# Substitutions in a minibinder against a DUF5745 domain-containing protein

The target is a DUF5745 domain-containing protein from Euteleostomi, possibly just one domain of it. All structures and binding effects here are computed, not measured.

Target sequence: MGTQEGERDWIDVANNLLRQCHTNPRVRKLTDCDADVFIALYENILGEKVPDYIAAAGSQEDDIHNVQSVIDSLSLDYLQISLSHITGENVIRGDKDSIKNLLEIFDGLLEYLKEEMIEESQNDGIAAVRNSTATEEPEQSSSSIGE

Starting binder: MSRSRKEIRKEVIRAFLRILLQGKSSNPEELIEAVEKAMEEFMDSHDLSPEDREMVERMFRAMIRVLLERARRRQQ

Backbone model:
Amino acid sequence: MGTQEGERDWIDVANNLLRQCHTNPRVRKLTDCDADVFIALYENILGEKVPDYIAAAGSQEDDIHNVQSVIDSLSLDYLQISLSHITGENVIRGDKDSIKNLLEIFDGLLEYLKEEMIEESQNDGIAAVRNSTATEEPEQSSSSIGE
Amino acid sequence: MSRSRKEIRKEVIRAFLRILLQGKSSNPEELIEAVEKAMEEFMDSHDLSPEDREMVERMFRAMIRVLLERARRRQQ
């Protein structure tokens, strides 16, 4: 029982995010959400490398820098929304509110991007289903293989 | 023209995150109104092709589903 009320839900959120990003879902307490966790979430959800990131992080200061780079990129490059209430220092020092807030951003992003893909697929799928040959189950569309 | 589609998606994602982060205390009706208002403002401020308009409508529809589901979960 080392977790606070509501923290269990956010641990589950973190592990679900990692699982969907094909990353080790090993968060057992919120403070397990370190720089490696947020780098993995950023890169897998947004499909880009973290800007200005220190690959061989060997210190807490490197970890703080890397998480701050994730936060700054989210704020400036993608969202243009103030995230000044979340800092890399607070995340790395184990401030649970900062960790939850950053997890919420990635959870919302992933959930939204997945829902948008479902909407897009359903629109296209509806049109394809109406055309009885639209599935065009390519028995052998591998003509390029015969090259 | 192709760059505008990528920028359009980013701007809609911005609207989503603004509402997600600032609308946490809103009830479902207020969330729906915020999303509908954001979509109207987006459509009025952009000259969208019919295809881009449909894309934006799908994105805002997805946005409201996600925001309502998350608001419902917070009430626990």
């Amino acid at each position: 029982m080392g977790t606070q009320e509501g923290e269990r839900d956010w641990i589950d959120v973190a592990n679900n995010l990692l699982r969907q990003c094909h990353t080790n879902p090993r968060v057992r307490k919120l403070t397990d959400c370190d720089a490696d966790v947020f780098i993995a979430l950023y890169e897998n959800i947004l499909g880009e490398k973290v800007p200005d990131y220190i690959a061989a992080a060997g210190s807490q200061e490197d970890d703080i820098h890397n998480v701050q780079s994730v936060i700054d990129s989210l704020s400036l490059d993608y969202l243009q929304i103030s995230l000044s209430h979340i800092t890399g220092e607070n995340v790395i020092r184990g401030d649970k509110d900062s960790i939850k807030n950053l997890l919420e951003i990635f959870d919302g992003l992933l959930e939204y991007l997945k829902e948008e893909m479902i909407e897009e697929s359903q629109n296209d799928g509806i049109a394809a289903v109406r055309n009885s040959t639209a599935t065009e189950e390519p028995e052998q569309s591998s003509s390029s293989i015969g090259e | 023209m192709s760059r505008s589609r990528k920028e359009i998606r980013k701007e809609v994602i911005r609207a989503f995150l603004r509402i997600l982060l600032q609308g946490k205390s809103s009830n479902p009706e207020e969330l729906i109104e915020a999303v509908e208002k954001a979509m109207e403002e987006f459509m009025d401020s952009h000259d969208l092709s019919p295809e881009d308009r449909e894309m934006v409508e799908r994105m805002f529809r997805a946005m409201i589903r996600v925001l309502l589901e998350r608001a419902r979960r917070r009430q626990q």

The 76-residue binder rests its first and third helices on the target. Helix 1 covers a largely hydrophobic patch around target Tyr78, Leu79, Ile105 and Leu109. Both helices meet target Tyr112, and the arginines of helix 3 pair with target Asp107, Glu111, Glu115 and Glu119.

Each round makes substitutions in the reference, the best design so far. Substituted residues always belong to the binder, and the residues they contact belong to the target.

## Round 1: A62F and E69A

Ala62 lies against target Tyr112, Glu115 and Glu116, while Glu69 grazes Glu111. With A62F and E69A, predicted binding is far down against the reference. No reliable complex emerges, but a phenyl ring may be too large for alanine's space.

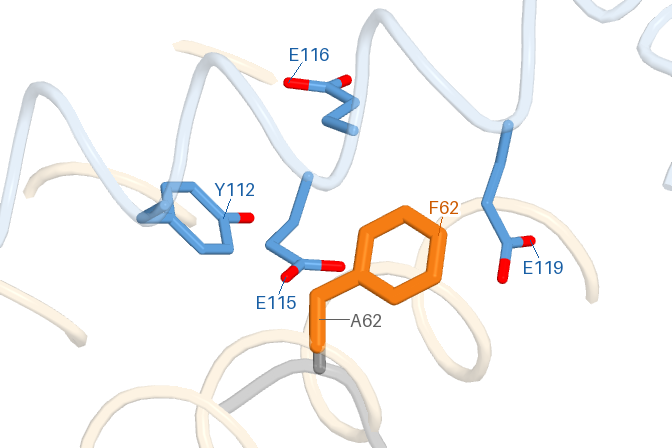
A62F near target Tyr112, Glu115 and Glu116, with the old side chain gray, the new one orange and the target's residues blue. Dashes in these pictures mark polar contacts in a single prediction; the text goes by what most predictions agree on, which may be fewer bonds.

## Round 2: L21F, R58L and R73L

Leu21 touches target Ile105, Arg58 touches Glu119, and Arg73 forms a salt bridge with Glu111. The variant's predicted affinity decreases sharply. Its placement is uncertain, though removing two positive charges opposite an acidic helix is a plausible cost.

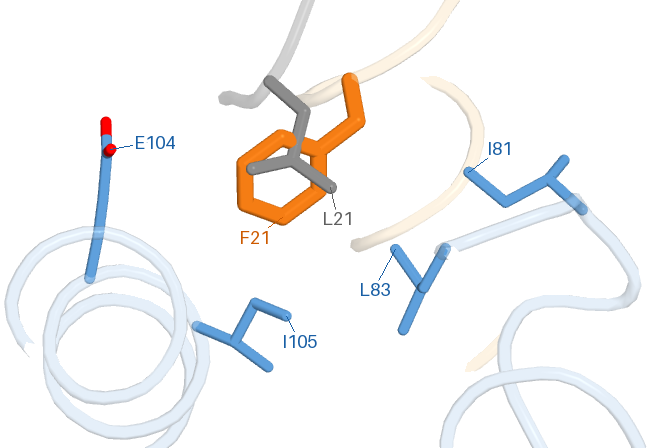
L21F near target Ile81, Glu104 and Ile105.

## Round 3: F16M, L20Y and M59A

Phe16 covers target Gly108, Leu109 and Tyr112, and Leu20 brushes Glu104 and Gly108. Met59 contacts Glu116 and Tyr112, with a backbone hydrogen bond to the latter. With these substitutions, modelled binding goes down steeply. No dependable arrangement is found, and the three effects cannot be separated.

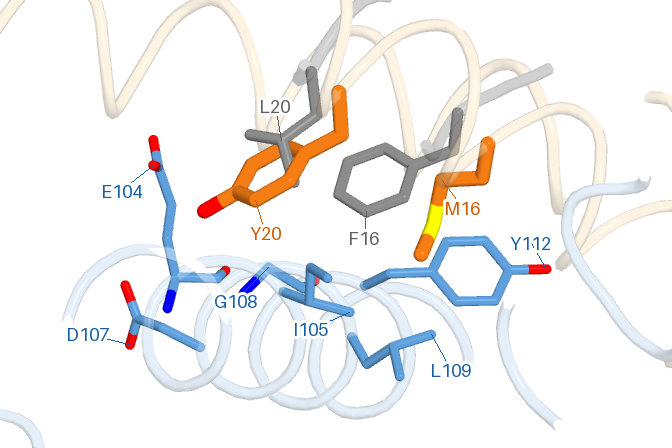
F16M and L20Y near target Glu104, Gly108 and Tyr112.

## Round 4: K24I and R70E

Loop residue Lys24 pairs with target Glu104, and Arg70 with Asp107 and Glu111. Carrying K24I and R70E, the design is probably a much weaker binder than the reference. The model cannot place it securely. Neither replacement can keep those salt bridges, and Glu70 would likely repel the target's acids.

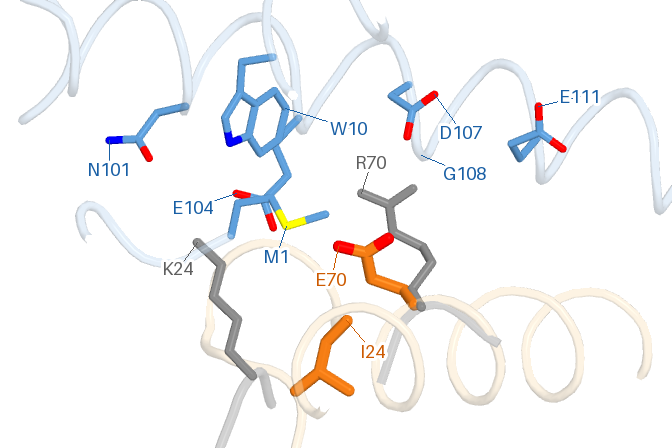
R70E and K24I near target Glu104, Asp107 and Glu111.

## Round 5: L21R and K24A

Leu21 rests on target Ile105, and Lys24 pairs with neighbouring Glu104. L21R with K24A brings predicted binding down. The geometry is unresolved, but placing a charge on a hydrophobic surface and deleting a salt bridge could each contribute.

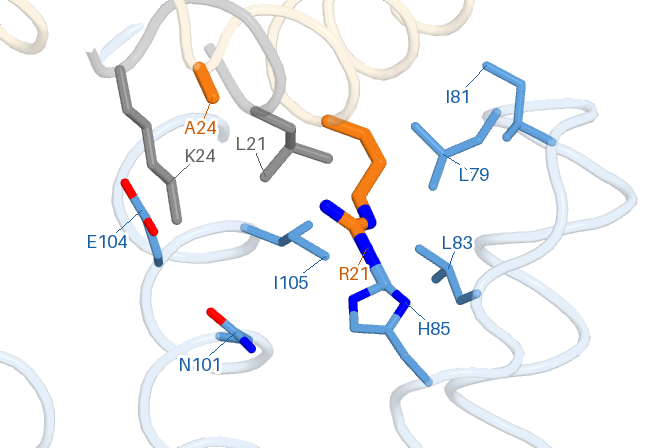
L21R and K24A near target Leu79, Glu104 and Ile105.

## Round 6: R14I, F16L and R18M

Arg14 lies along target Tyr78 and Leu79, Phe16 covers Gly108, Leu109 and Tyr112, and Arg18 just reaches Ile81. Computed affinity decreases greatly. No trustworthy complex shows why, although Ile14 and Leu16 both have less reach than the residues they replace.

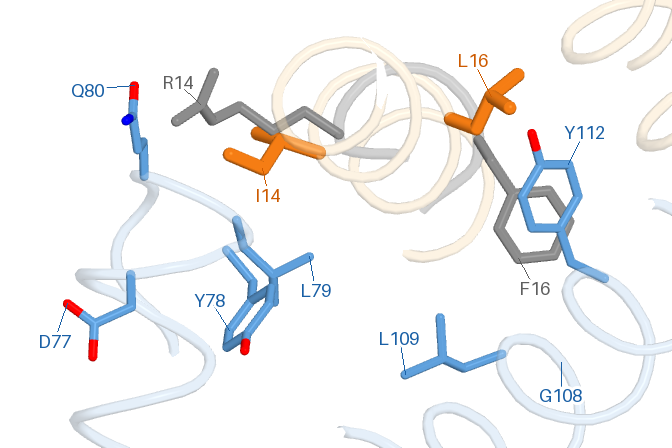
R14I and F16L near target Tyr78, Leu79 and Tyr112.

## Round 7: I13V, F16W and R58K

Ile13 lightly touches target Leu109, Tyr112 and Leu113, Phe16 sits over Gly108, and Arg58 meets Glu119. Binding is predicted to go down, with no settled position for the binder. Each substitution preserves chemical class, so side-chain size and shape may matter here.

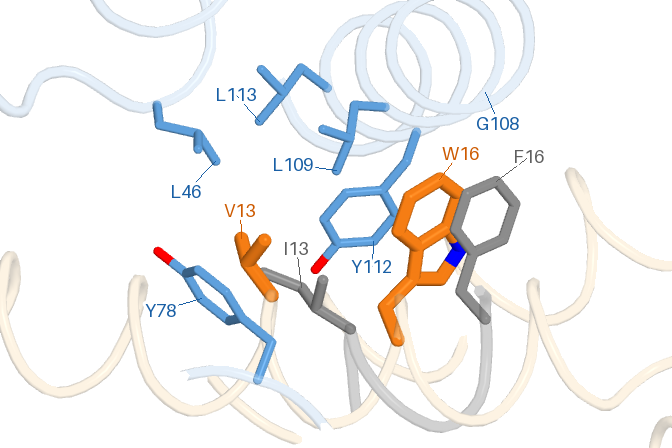
F16W and I13V near target Gly108, Leu109 and Tyr112.

## Round 8: L17M and M59K

Leu17 contacts target Leu79 and Leu109, while Met59 lies against Tyr112 and Glu116. Carrying L17M and M59K, the design is probably a far stronger binder, and it becomes the reference.

Met17 additionally reaches target Ile105. Lys59 gives up Tyr112 but forms a salt bridge with Glu116. Elsewhere, binder Lys6 pairs with target Glu48, and binder Arg14 hydrogen-bonds to the backbone of target Tyr78. Better charge matching and fuller hydrophobic packing are both plausible explanations.

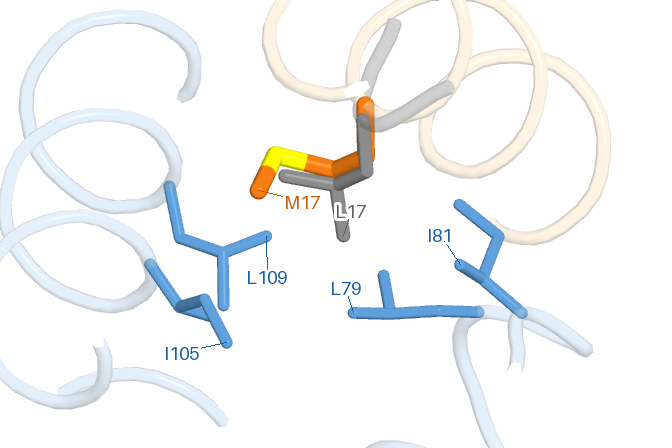
L17M near target Leu79, Ile105 and Leu109.

## Round 9: R9K, V66L and R73Y

Arg9 pairs with target Glu116, Val66 touches Glu111 and Glu115, and Arg73 pairs with Glu111. These substitutions leave predicted binding far below the reference. Lys9 switches to target Glu120, Leu66 shifts to Tyr112, and Tyr73 only skims Asp9. Weaker engagement of Glu111 may explain part of the loss.

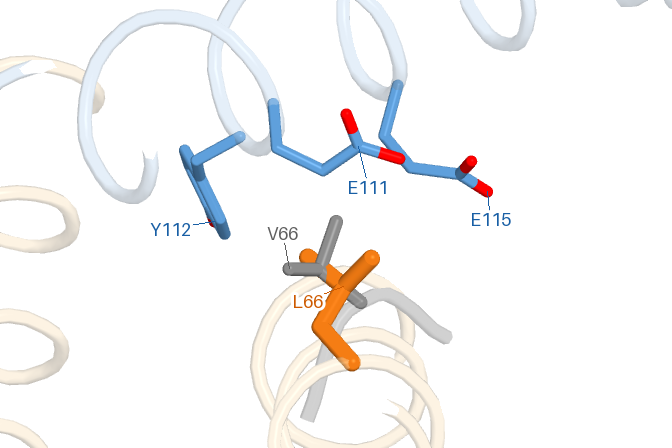
V66L near target Glu111, Tyr112 and Glu115.

## Round 10: R14N, R61K and R70K

Arg14 spans target Tyr78, Leu79 and Gln80, Arg61 pairs with Glu119, and Arg70 with Asp107 and Glu111. Predicted affinity decreases substantially. Asn14 keeps only Tyr78, without the backbone hydrogen bond. Lys61 loses its salt bridge, although Lys70 retains its pairings. Arginine's reach seems useful at positions 14 and 61.

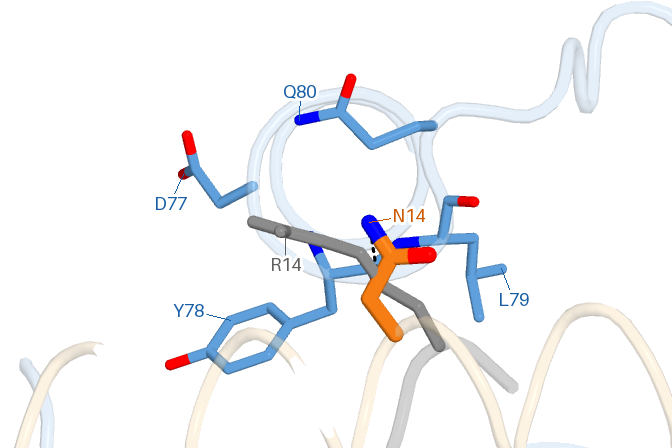
R14N near target Tyr78, Leu79 and Gln80.

## Round 11: F16T, R61A and M63V

Phe16 covers target Gly108 and Tyr112, Arg61 pairs with Glu119, and Met63 touches Tyr112. Modelled binding goes down sharply. Val63 still meets Tyr112, but Thr16 has no lasting contact and Ala61 hardly reaches Glu119. Losing both the aromatic surface and the salt bridge probably hurts.

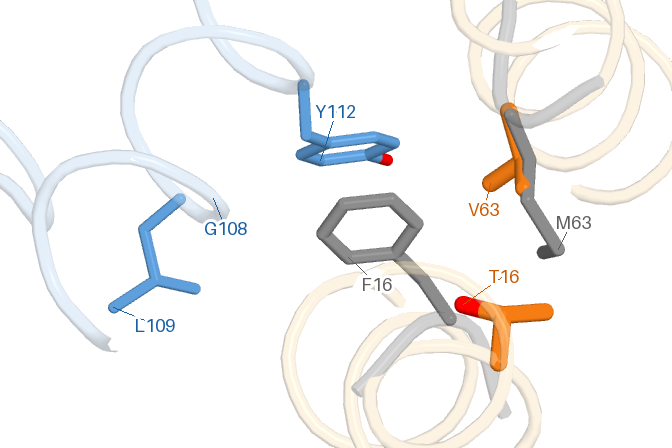
F16T and M63V near target Gly108, Leu109 and Tyr112.

## Round 12: L20Y and A71V

Leu20 grazes target Gly108, and Ala71 makes no regular target contact. Carrying L20Y and A71V, the design is probably a stronger binder, and both are kept in the new reference.

Tyr20 lies against target Glu104 and Gly108 and hydrogen-bonds to their backbone, while Val71 stays off the interface. Glycine has no side chain, which plausibly leaves room for the ring. Tyr20 is the likelier contributor, though it is not tested alone and did not offset its companion substitutions in round 3.

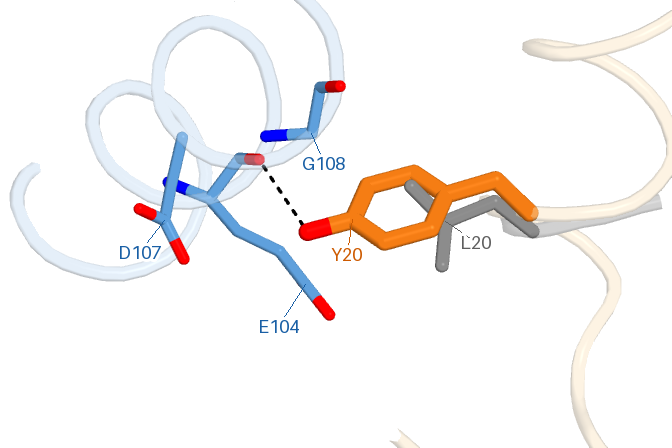
L20Y near target Glu104, Asp107 and Gly108.

## Round 13: M17L, I32T and M39R

Met17 touches target Leu79, Ile105 and Leu109, while Ile32 and Met39, in helix 2, make no sustained target contact. Together the substitutions put predicted binding up, and this variant becomes the reference.

The restored Leu17 touches only Leu79, but binder Ile13 now engages target Leu109 and Leu113. Thr32 and Arg39 remain off the interface, so the contacts do not clearly explain the gain. Methionine at 17 is evidently dispensable, which hints that Lys59 mattered more in round 8.

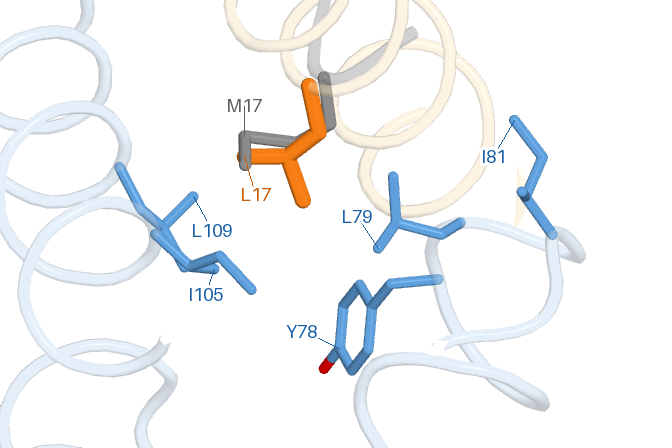
M17L near target Leu79, Ile105 and Leu109.

## Round 14: I13K and R18Y

Ile13 nestles among target Tyr78, Leu109 and Leu113. Arg18 touches Ile81 and hydrogen-bonds to the backbone of Leu79 and Gln80. Computed affinity decreases markedly. Lys13 retains only Tyr78, and Tyr18 makes no persistent contact. A charge probably suits the leucine patch poorly, and tyrosine does not reproduce arginine's hydrogen bonds.

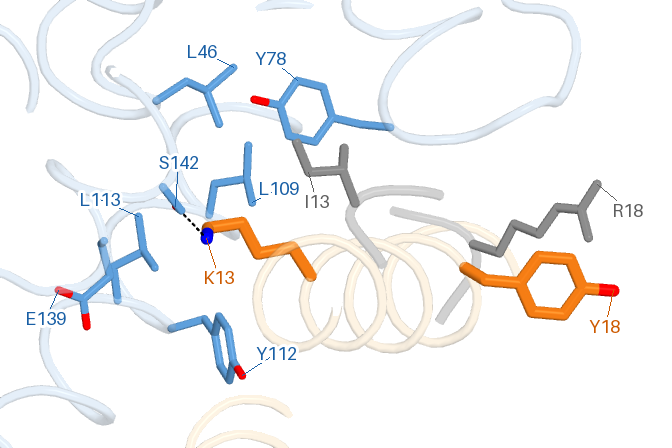
I13K and R18Y, with target Tyr78, Leu109 and Leu113.

## Round 15: K59Q and A62Y

Lys59 pairs with target Glu116, and Ala62 sits against Tyr112, Glu115 and Glu116. Predicted binding goes down a long way, and no convincing complex forms. Glutamine cannot make the salt bridge, and a ring at 62 may crowd the helices, as suspected in round 1.

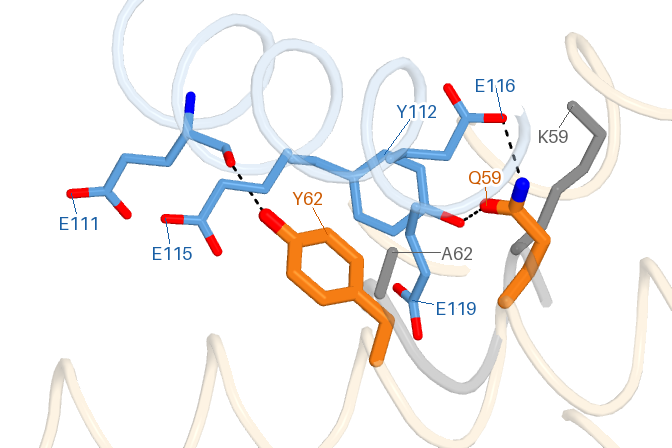
A62Y and K59Q near target Tyr112, Glu115 and Glu116.

## Round 16: I13F and L17Y

Ile13 contacts target Tyr78, Leu109 and Leu113, and Leu17 contacts Leu79. Carrying I13F and L17Y, the design is probably a far weaker binder. Phe13 moves to Tyr112 and Leu113, and Tyr17 adds Ile105. However, binder Arg18 and Leu21 lose interactions with target Leu79, suggesting that the rings displace helix 1.

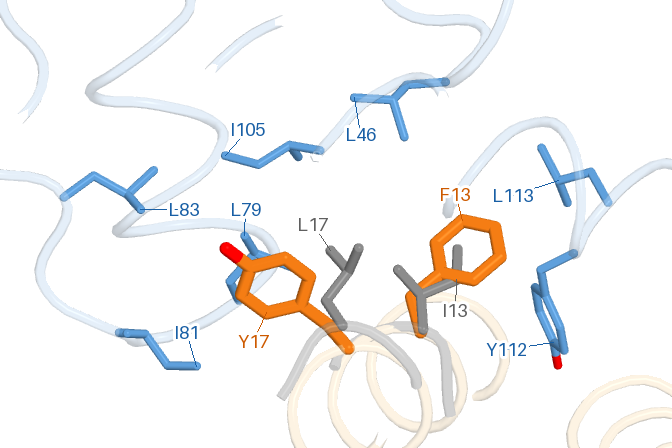
I13F and L17Y near target Leu79, Ile105, Tyr112 and Leu113.

## Round 17: K10D, A62M and R65K

Lys10 leans on target Tyr78, Ala62 meets Tyr112, Glu115 and Glu116, and Arg65 bridges Glu115 and Glu119. These substitutions send predicted binding far down. Asp10 loses contact and Lys65 keeps only Glu115. Met62 retains alanine's partners, but binder Ile13 leaves target Leu109 and Leu113. Added bulk and poorer charge matching may both contribute.

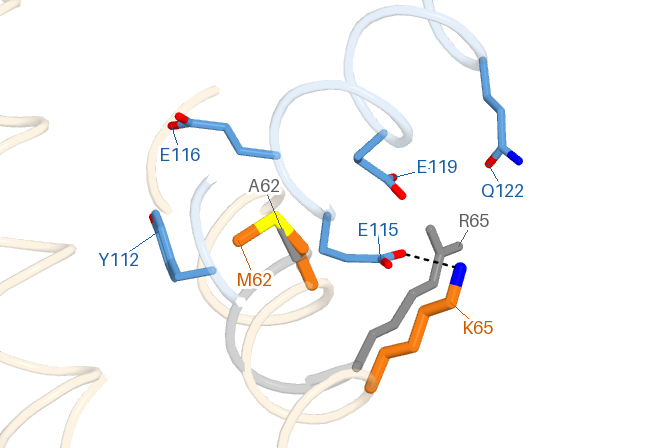
A62M and R65K near target Tyr112, Glu115 and Glu119.

## Round 18: R14Q and K59R

Arg14 spans target Tyr78 to Gln80 and hydrogen-bonds to the Tyr78 backbone, while Lys59 pairs with Glu116. Predicted affinity decreases. Arg59 preserves the salt bridge, but Gln14 leaves Leu79 and bonds to the Asp77 backbone instead. Binder Arg18 also loses its backbone hydrogen bonds, so a looser hold on this part of the target is the likelier cause.

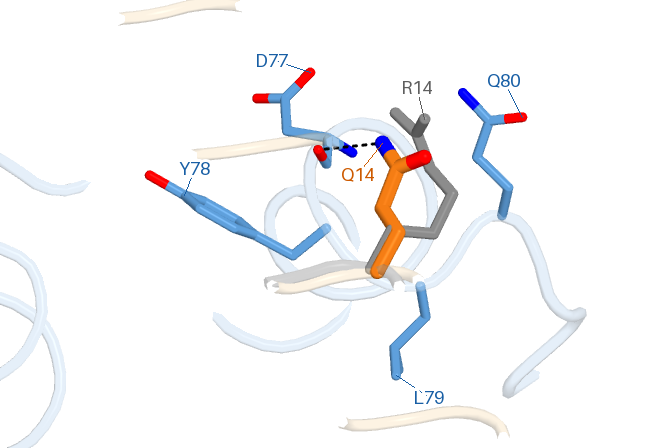
R14Q near target Asp77, Tyr78, Leu79 and Gln80.

## The final design

The best design comes from round 13 and carries L20Y, I32T, M39R, M59K and A71V. Its interface is modelled with confidence, and it is predicted to bind far better than the starting design.

Final binder: MSRSRKEIRKEVIRAFLRIYLQGKSSNPEELTEAVEKAREEFMDSHDLSPEDREMVERKFRAMIRVLLERVRRRQQ

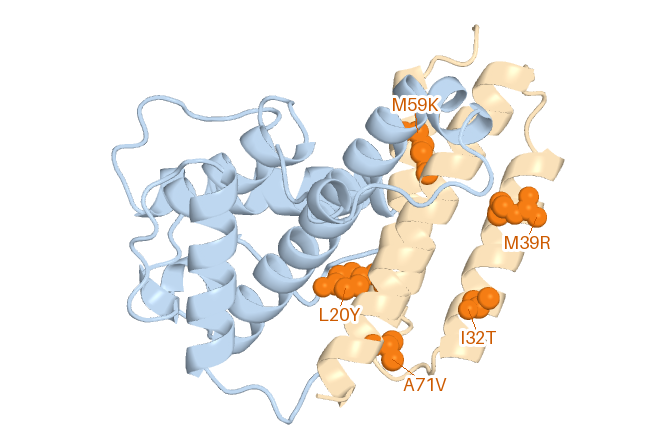
The final complex, with the target pale blue, the binder pale orange and side chains that differ from the start as orange spheres.

## What the target wants

Because the substitutions come in groups, individual preferences remain inferences. On helix 1, the predictions favor aliphatic side chains at binder positions 13, 17 and 21, facing target Leu79, Ile105, Leu109 and Leu113. They favor Phe16 over target Gly108 and Tyr112, with Tyr20 alongside to hydrogen-bond to the backbone. Binder Arg14 and Arg18 supply the reach to hold the target backbone from Tyr78 to Gln80.

Opposite the target's acidic residues, the predictions favor positive charge: binder Lys24 for Glu104, Lys59 for Glu116, and arginines at 58, 61, 65, 70 and 73 for the stretch from Asp107 to Glu120. Binder position 62 appears best kept as small as alanine.

The changes to avoid, by these predictions, are bulk at 62, rings or charges in the aliphatic positions, replacement of Phe16, and shortening, neutralizing or reversing the basic side chains at the interface.